Target, an acylphosphatase from a flowering plant: MTTTPHASLDSAPPSSSSSSNSKTVRVVIKGRVQGVFYRNWTVDNATELGLKGWVRNRRDGSVEALFSGDADTVQEMEQRCRRGPPAAMVTALQVFPCSDDPETNGFERKPTV

Starting design, a 75-residue minibinder: DLEKKMAKAMKLVMKKFKAKAKKNGRTDEAEINDELDDFYARLKKKVGIKNPNKVTKEQLEKFIKLSEKEIKEYQ

Predicted structure:
Amino acid sequence: MTTTPHASLDSAPPSSSSSSNSKTVRVVIKGRVQGVFYRNWTVDNATELGLKGWVRNRRDGSVEALFSGDADTVQEMEQRCRRGPPAAMVTALQVFPCSDDPETNGFERKPTV
Amino acid sequence: DLEKKMAKAMKLVMKKFKAKAKKNGRTDEAEINDELDDFYARLKKKVGIKNPNKVTKEQLEKFIKLSEKEIKEYQ
């Protein structure tokens, strides 16, 4: 629990700055990222972090994912995706802001598109 | 050290599974990759691996042994 005992004017108490720190991003991941268990790794990590969304392969060879949740947590997931599972080699990671919330309460693998 | 060995084991599973799938007449790479990912997920669950970056020696050995058995059974 992070509190500001002096009622400091910065650090904004949660009630007065109850603006959401949530965000949703769509990520496109390129490199040797298919056939290396990237999707399974993504599901495990996003679930561990409590994020909502999905991950899928694209027929162009990339992996696409949607991450929704706490903004700092989404940023952590983005950093993890730059590394990926042990067998992967990530050469590019593109992040697109997204205003849509996922339809599910969890994180899932979607069919290849 | 164990992380490096696990990465090597995962790459070998990938190679052997794909070779078996092609030997069985599979030609659709997207389908093979989907089946491989499902296969790996089941292996992790059976072995009890939560984080492939932090496996024990026992988990690594079980993963290798079980992967060999189940790839032979793959159709």

The site combined a target loop (G35, V36, F37), the helix following it (R39, N40, D44), a second loop (P86, A87), and R109 and T112 near the C terminus. The binder's first helix lay along the two loops through A7, M10, K11 and M14. Its second helix set D34, D37 and D38 against target R39 and R109, and L36 and Y40 against target F37. Nothing here was measured; all structures and outcomes were computed.

Under K50->Q, the predicted affinity stayed about where it was. This binder loop residue only grazed target D44, as either lysine or glutamine, so its positive charge apparently contributed little. The starting design remained the current lead.

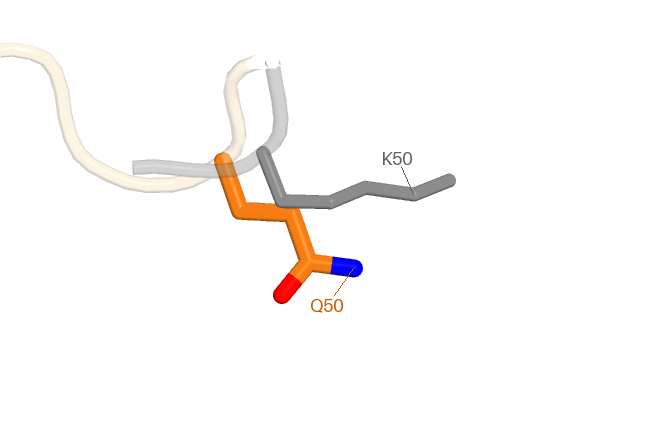
Binder change K50->Q, with the old side chain gray and the new one orange; target residues, blue in close-ups, were too distant to draw here. Each close-up shows one of several predicted models, with close polar atoms joined by dashes; the text counts only contacts that most of the models share.

With A30->I in place, predicted binding was far stronger than for the current lead. Alanine, on the second helix, had scarcely reached target R59 and T112, whereas isoleucine rested against both. Binder K18 also gained packing against target G35 and a hydrogen bond to its backbone. The larger nonpolar side chain probably filled a gap, since arginine and threonine both offer hydrocarbon surface despite their polar groups. This mutant became the current lead.

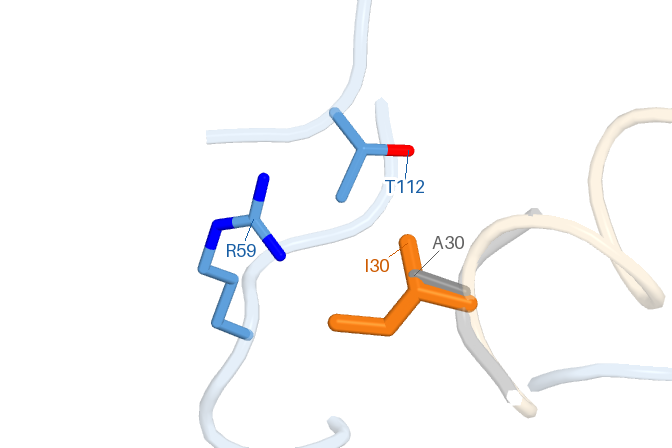
Binder change A30->I beside target R59 and T112.

Mutant D34->S: predicted affinity sharply down. Aspartate, on the second helix, had formed salt bridges with target R39 and R109, a backbone hydrogen bond to R109 and a hydrogen bond to T112. Serine merely brushed R39, and neighboring binder N33 lost its backbone hydrogen bond to that arginine. A small neutral hydroxyl seemed a poor substitute for a carboxylate in this basic patch.

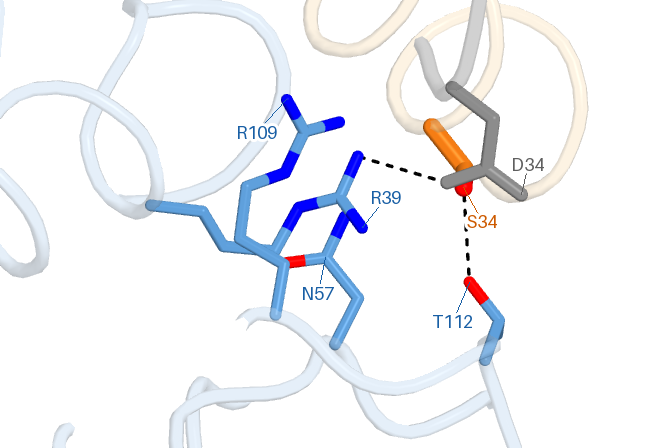
Binder change D34->S with target R39, N57, R109 and T112.

The D37->I mutant was predicted to bind far less tightly than the current lead. Isoleucine, also on the second helix, kept a backbone hydrogen bond to target N40 and leaned on target R109, but gave up aspartate's salt bridge and packing with target R39. The binder shifted, parting its M14 from target V36 and its K18 from target G35. Removing the charge may therefore have unsettled both helices.

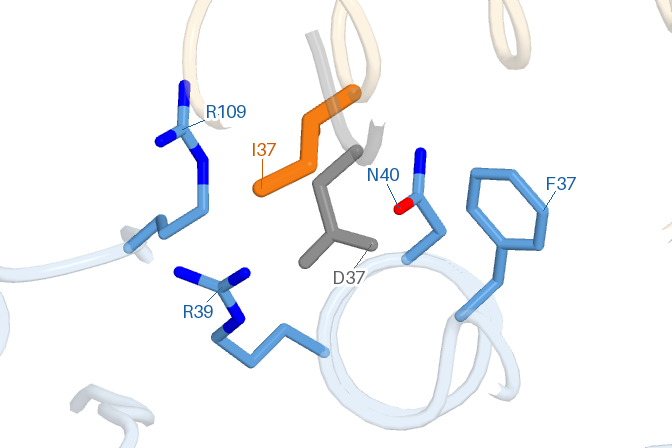
Binder change D37->I among target F37, R39, N40 and R109.

Computed binding after Y40->I was much weaker. The tyrosine had lain against target F37 and N40, which isoleucine hardly reached. Binder D34 and D37 picked up contacts, but on the first helix A7 came away from target P86, and M14 from target G35 and V36. The shorter, branched side chain probably could not replace the reach and flat face of the ring.

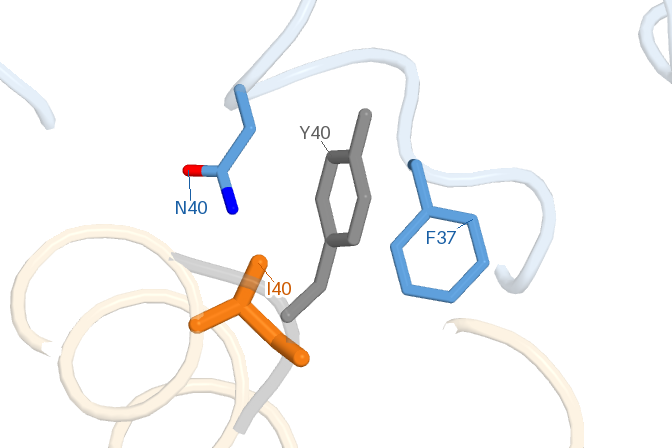
Binder change Y40->I facing target F37 and N40.

Under M14->Q, the predicted affinity fell steeply. Methionine had stretched from the first helix across target G35, V36 and F37. Glutamine stayed on F37 and hydrogen-bonded to the G35 backbone, but left V36, while binder K18 lost its own hold on G35. The mutant thus traded one hydrogen bond for another and gave up nonpolar packing, which likely explained the drop.

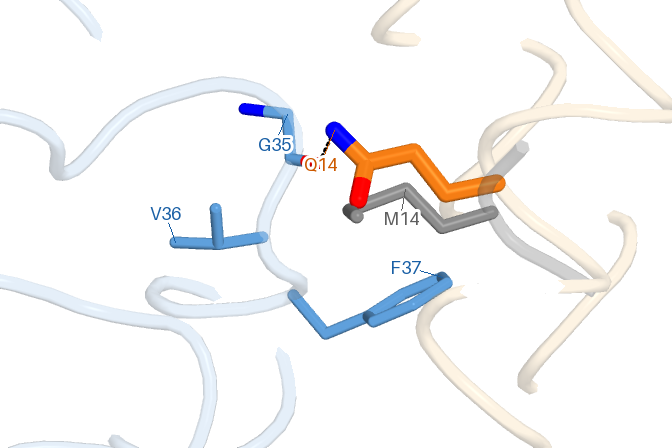
Binder change M14->Q along target G35, V36 and F37.

With M14->I in place, modelled binding was stronger than for the current lead. Isoleucine dropped methionine's contact with target G35 but retained V36 and F37. Binder M10 and K11 gained packing on target P86, and binder D37 gained a hydrogen bond to the backbone of target N40. In exchange, binder D34 lost its backbone hydrogen bond to target R109, and D37 its salt bridge with target R39. A compact hydrophobic residue may have seated the first helix better. The current lead now carried A30->I/M14->I.

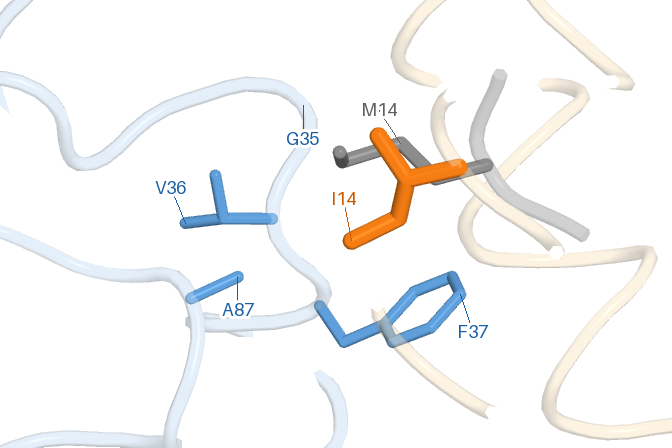
Binder change M14->I with target G35, V36, F37 and A87.

Mutant D37->K: predicted affinity down by a wide margin. In the current lead, this aspartate lay against target R39 and N40, hydrogen-bonded to the N40 backbone and paired with target R109. Lysine found no lasting contact, and the binder adopted a different pose. Repulsion between the new positive charge and the two arginines was a plausible cause.

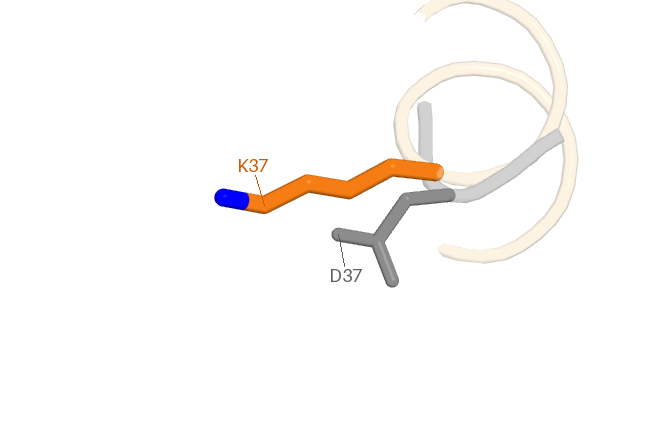
Binder change D37->K, with the old binder laid onto the new pose and no target residue near enough to draw.

The K18->F mutant was predicted to bind about as tightly as the current lead. Phenylalanine, on the first helix, still touched target G35 but could not make lysine's hydrogen bond to its backbone, and binder N33 lost its packing on the same glycine. Either the ring compensated or those contacts were worth little. Lysine was retained.

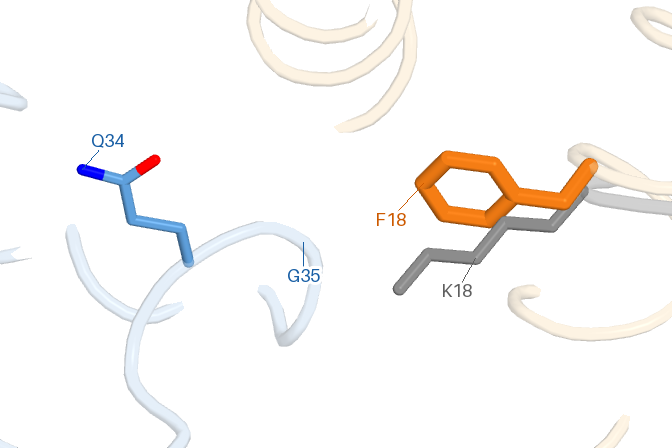
Binder change K18->F near target Q34 and G35.

Predicted binding after D34->E was weaker. Aspartate in the current lead paired with target R39; glutamate kept that salt bridge, added another with target R109 and hydrogen-bonded to target T112. Nearby, binder D37 gained a salt bridge with R39 but lost its packing and hydrogen bond with target N40. The longer acid may have disturbed its neighbor's fit enough to outweigh the new charge pairs.

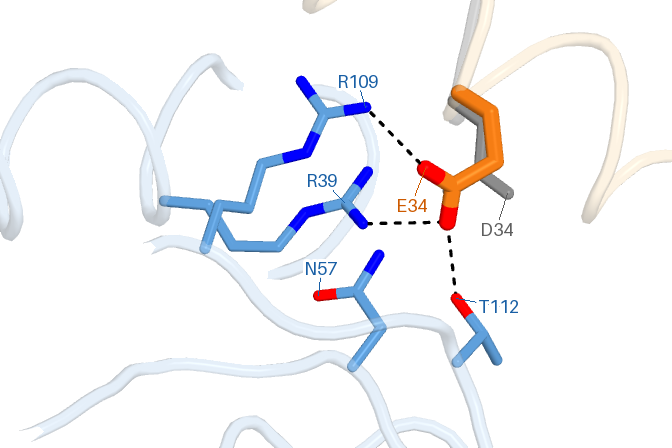
Binder change D34->E with target R39, N57, R109 and T112.

Under K11->I, the computed affinity moved downward. Lysine had rested on both target P86 and A87, while isoleucine met only A87. Lysine's long hydrocarbon stem can serve as a packing surface, and here it apparently spanned the loop better than a shorter, more hydrophobic residue did.

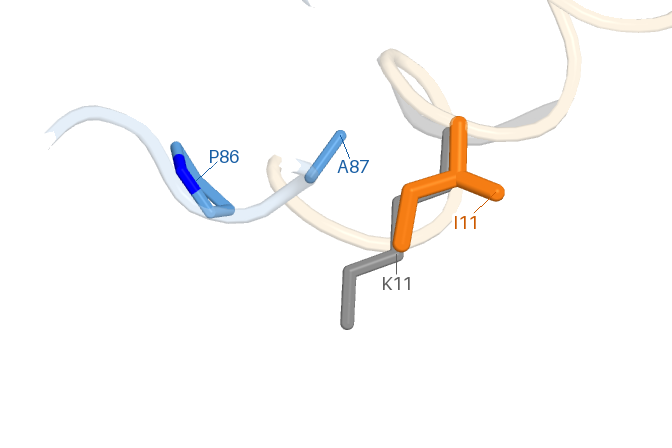
Binder change K11->I against target P86 and A87.

With A7->R in place, predicted binding was weaker than for the current lead. Both residues sat against target P86 from the first helix, so the contacts did not explain the loss. The long, charged side chain found no additional partner.

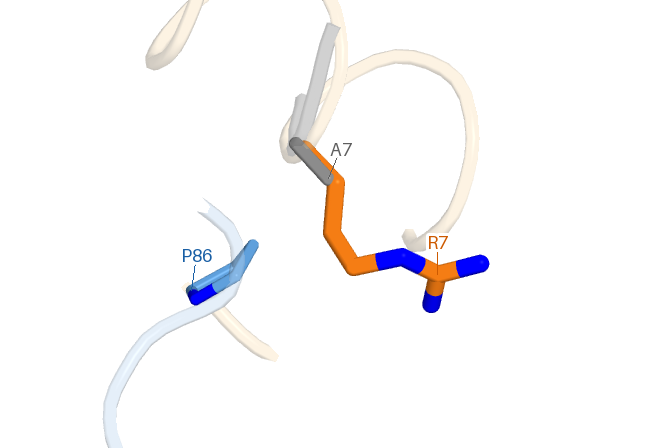
Binder change A7->R beside target P86.

Mutant A41->L: predicted affinity down. Leucine, on the second helix, only skimmed target N40, as alanine had. Meanwhile binder D37, one helical turn away, lost its packing on N40 and its hydrogen bond to that residue's backbone. The added bulk seemed to disrupt an existing contact without supplying one of its own.

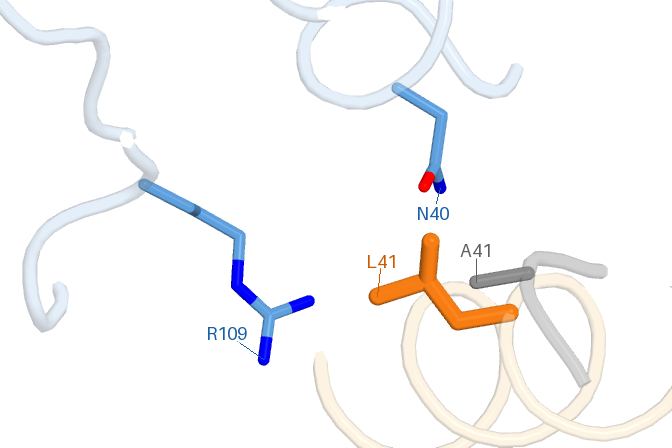
Binder change A41->L near target N40 and R109.

The D37->N mutant was expected to bind less tightly than the current lead. Asparagine, nearly the same shape as aspartate, preserved the packing on target R39 and N40 and the hydrogen bond to the N40 backbone. Only the salt bridge with target R109 disappeared, making this a fairly clean indication that the negative charge itself mattered.

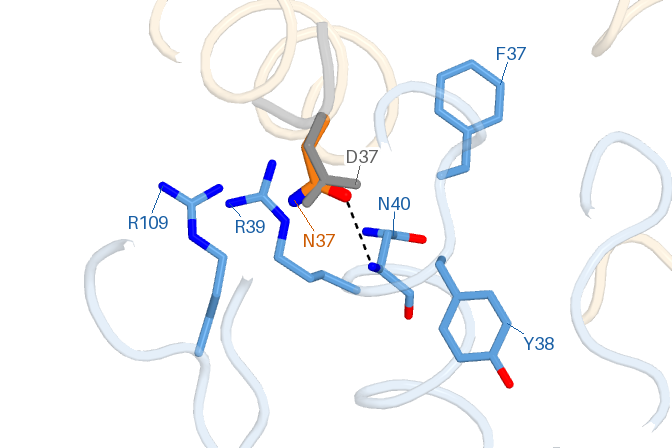
Binder change D37->N among target F37, Y38, R39, N40 and R109.

Modelled binding after M10->W was far weaker. Tryptophan touched target F37 and P86, as methionine had, but the surroundings rearranged. Binder P52 met target W41 and D44, and binder N53 hydrogen-bonded to target N45, while binder K11 left P86 and K18 left target G35. The bulky indole probably wedged the first helix out of its seat, at a cost the new contacts did not repay.

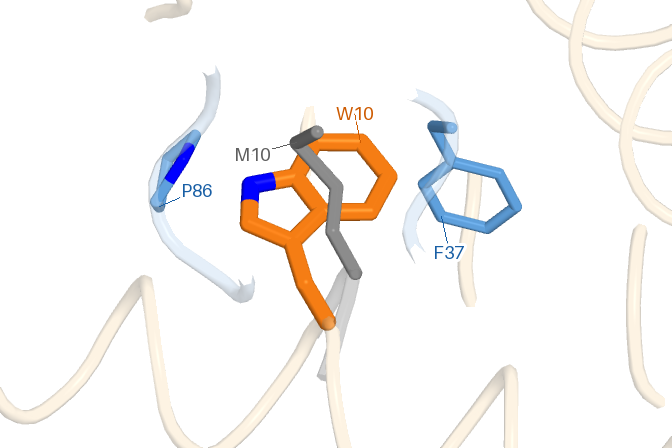
Binder change M10->W with target F37 and P86.

Under D37->Q, the predicted affinity dropped a long way. Glutamine kept the packing on target R39 and the hydrogen bond to the backbone of target N40, but no longer packed against N40 and met target R109 without a salt bridge. Binder E3 paired with target R83, and binder E3 and P52 reached target P86; binder K11 lost P86 and K18 lost target G35. Extra length appeared to compound the missing charge.

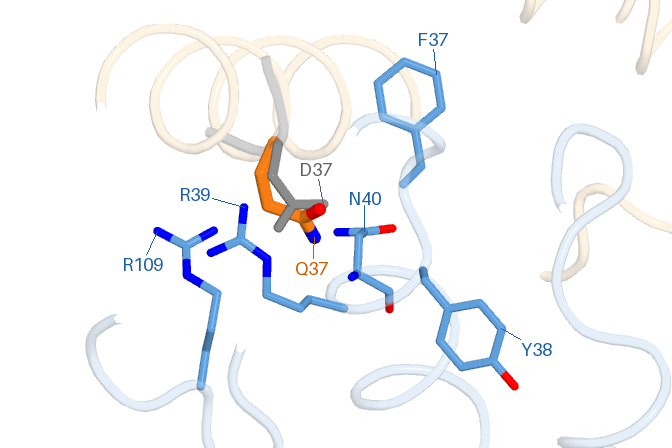
Binder change D37->Q among target F37, Y38, R39, N40 and R109.

With D34->Y in place, computed binding was much weaker than for the current lead. Tyrosine lay against target R39 and hydrogen-bonded to the backbone of target T112, but aspartate's salt bridge was gone. Binder D37 took up a salt bridge with R39, losing its packing on target N40 and altering its hydrogen bond there, and binder N33 lost its backbone hydrogen bond to R39. A large neutral ring seemed to serve no better than serine had.

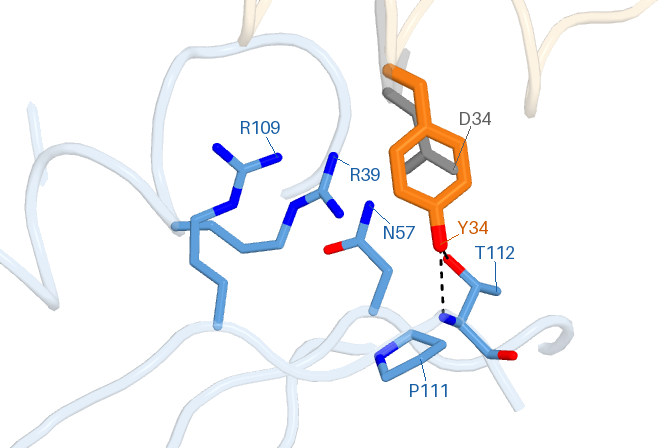
Binder change D34->Y with target R39, N57, R109, P111 and T112.

Mutant Y40->W: predicted affinity down. Tryptophan held on to target F37 but lost tyrosine's contact with target N40. Binder E3, M10 and P52 gained packing on the target's P86 and A87 loop, while binder K11 slipped off P86 and K18 off target G35. Aromatic character alone was apparently insufficient, and the larger ring may have tilted the binder.

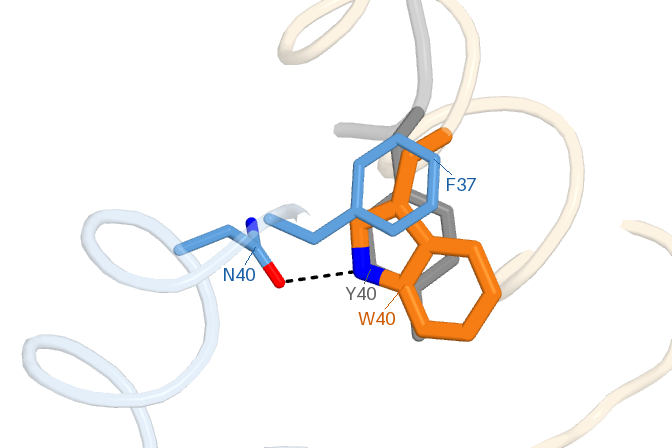
Binder change Y40->W facing target F37 and N40.

The D37->P mutant was predicted to bind far less tightly than the current lead. Proline had a backbone hydrogen bond to target N40 and touched target R109, but lost the salt bridge and the packing on target R39 and N40. On the binder's first helix, E3 and A7 gained loop contacts, but K11 left target P86 and approached the like charge of target R32, I14 left target V36, and K18 lost its hydrogen bond to target G35. Besides removing the charge, proline lacks an amide hydrogen and may have distorted the second helix.

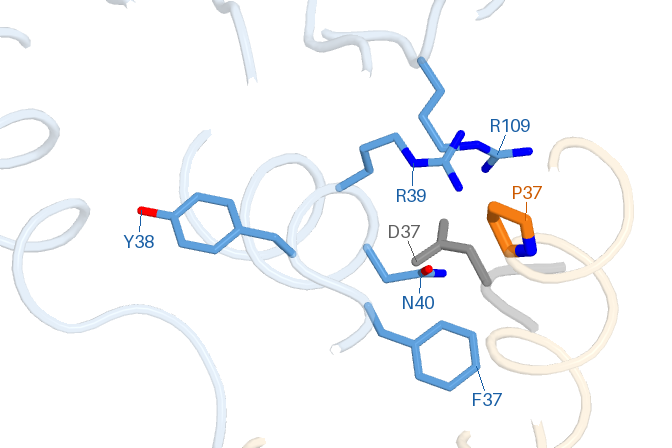
Binder change D37->P among target F37, Y38, R39, N40 and R109.

The best design overall carried A30->I/M14->I. It was predicted to bind far better than the starting design, and its interface was modelled with confidence.

Final sequence: DLEKKMAKAMKLVIKKFKAKAKKNGRTDEIEINDELDDFYARLKKKVGIKNPNKVTKEQLEKFIKLSEKEIKEYQ

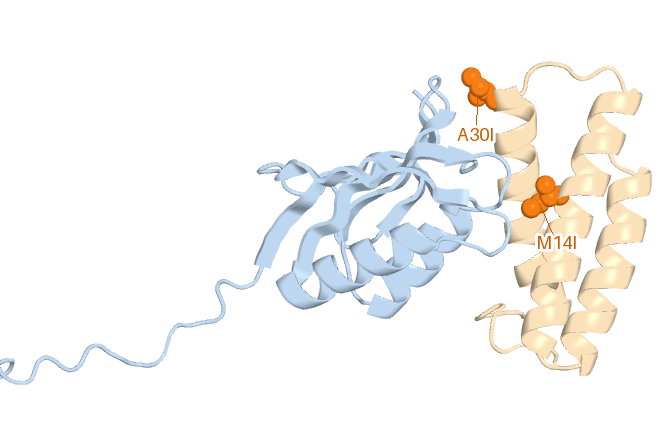
The whole final complex, with the target pale blue, the binder pale orange and the side chains of binder I14 and I30 as orange spheres.

The predictions favored a binder that met the target's loops with well-sized nonpolar side chains and its arginines with short acids. The largest gain came from isoleucine at binder position 30, against target R59 and T112. Isoleucine also suited position 14, over target V36 and F37, where it did better than methionine and where glutamine did poorly. Along the rest of the first helix, A7, M10 and K11 were each preferred over the one alternative tried, together covering target F37, P86 and A87. At binder position 40, tyrosine spanned target F37 and N40 as neither isoleucine nor tryptophan did.

Opposite target R39 and R109, the predictions favored aspartate at binder positions 34 and 37. Both charge and length appeared to count, since even glutamate at 34 and asparagine at 37 fell short. Binder N33, L36, D38 and K44 also lined the final interface but were never varied, while K18 and K50 each tolerated the change tried.

Predicted binding suffered from neutral residues in place of either aspartate, from positive charge or proline at binder position 37, and from added bulk at positions 7, 10, 40 and 41. New contacts were no guarantee of improvement, particularly when the binder gave up its existing fit against target G35, N40 or P86 to make them.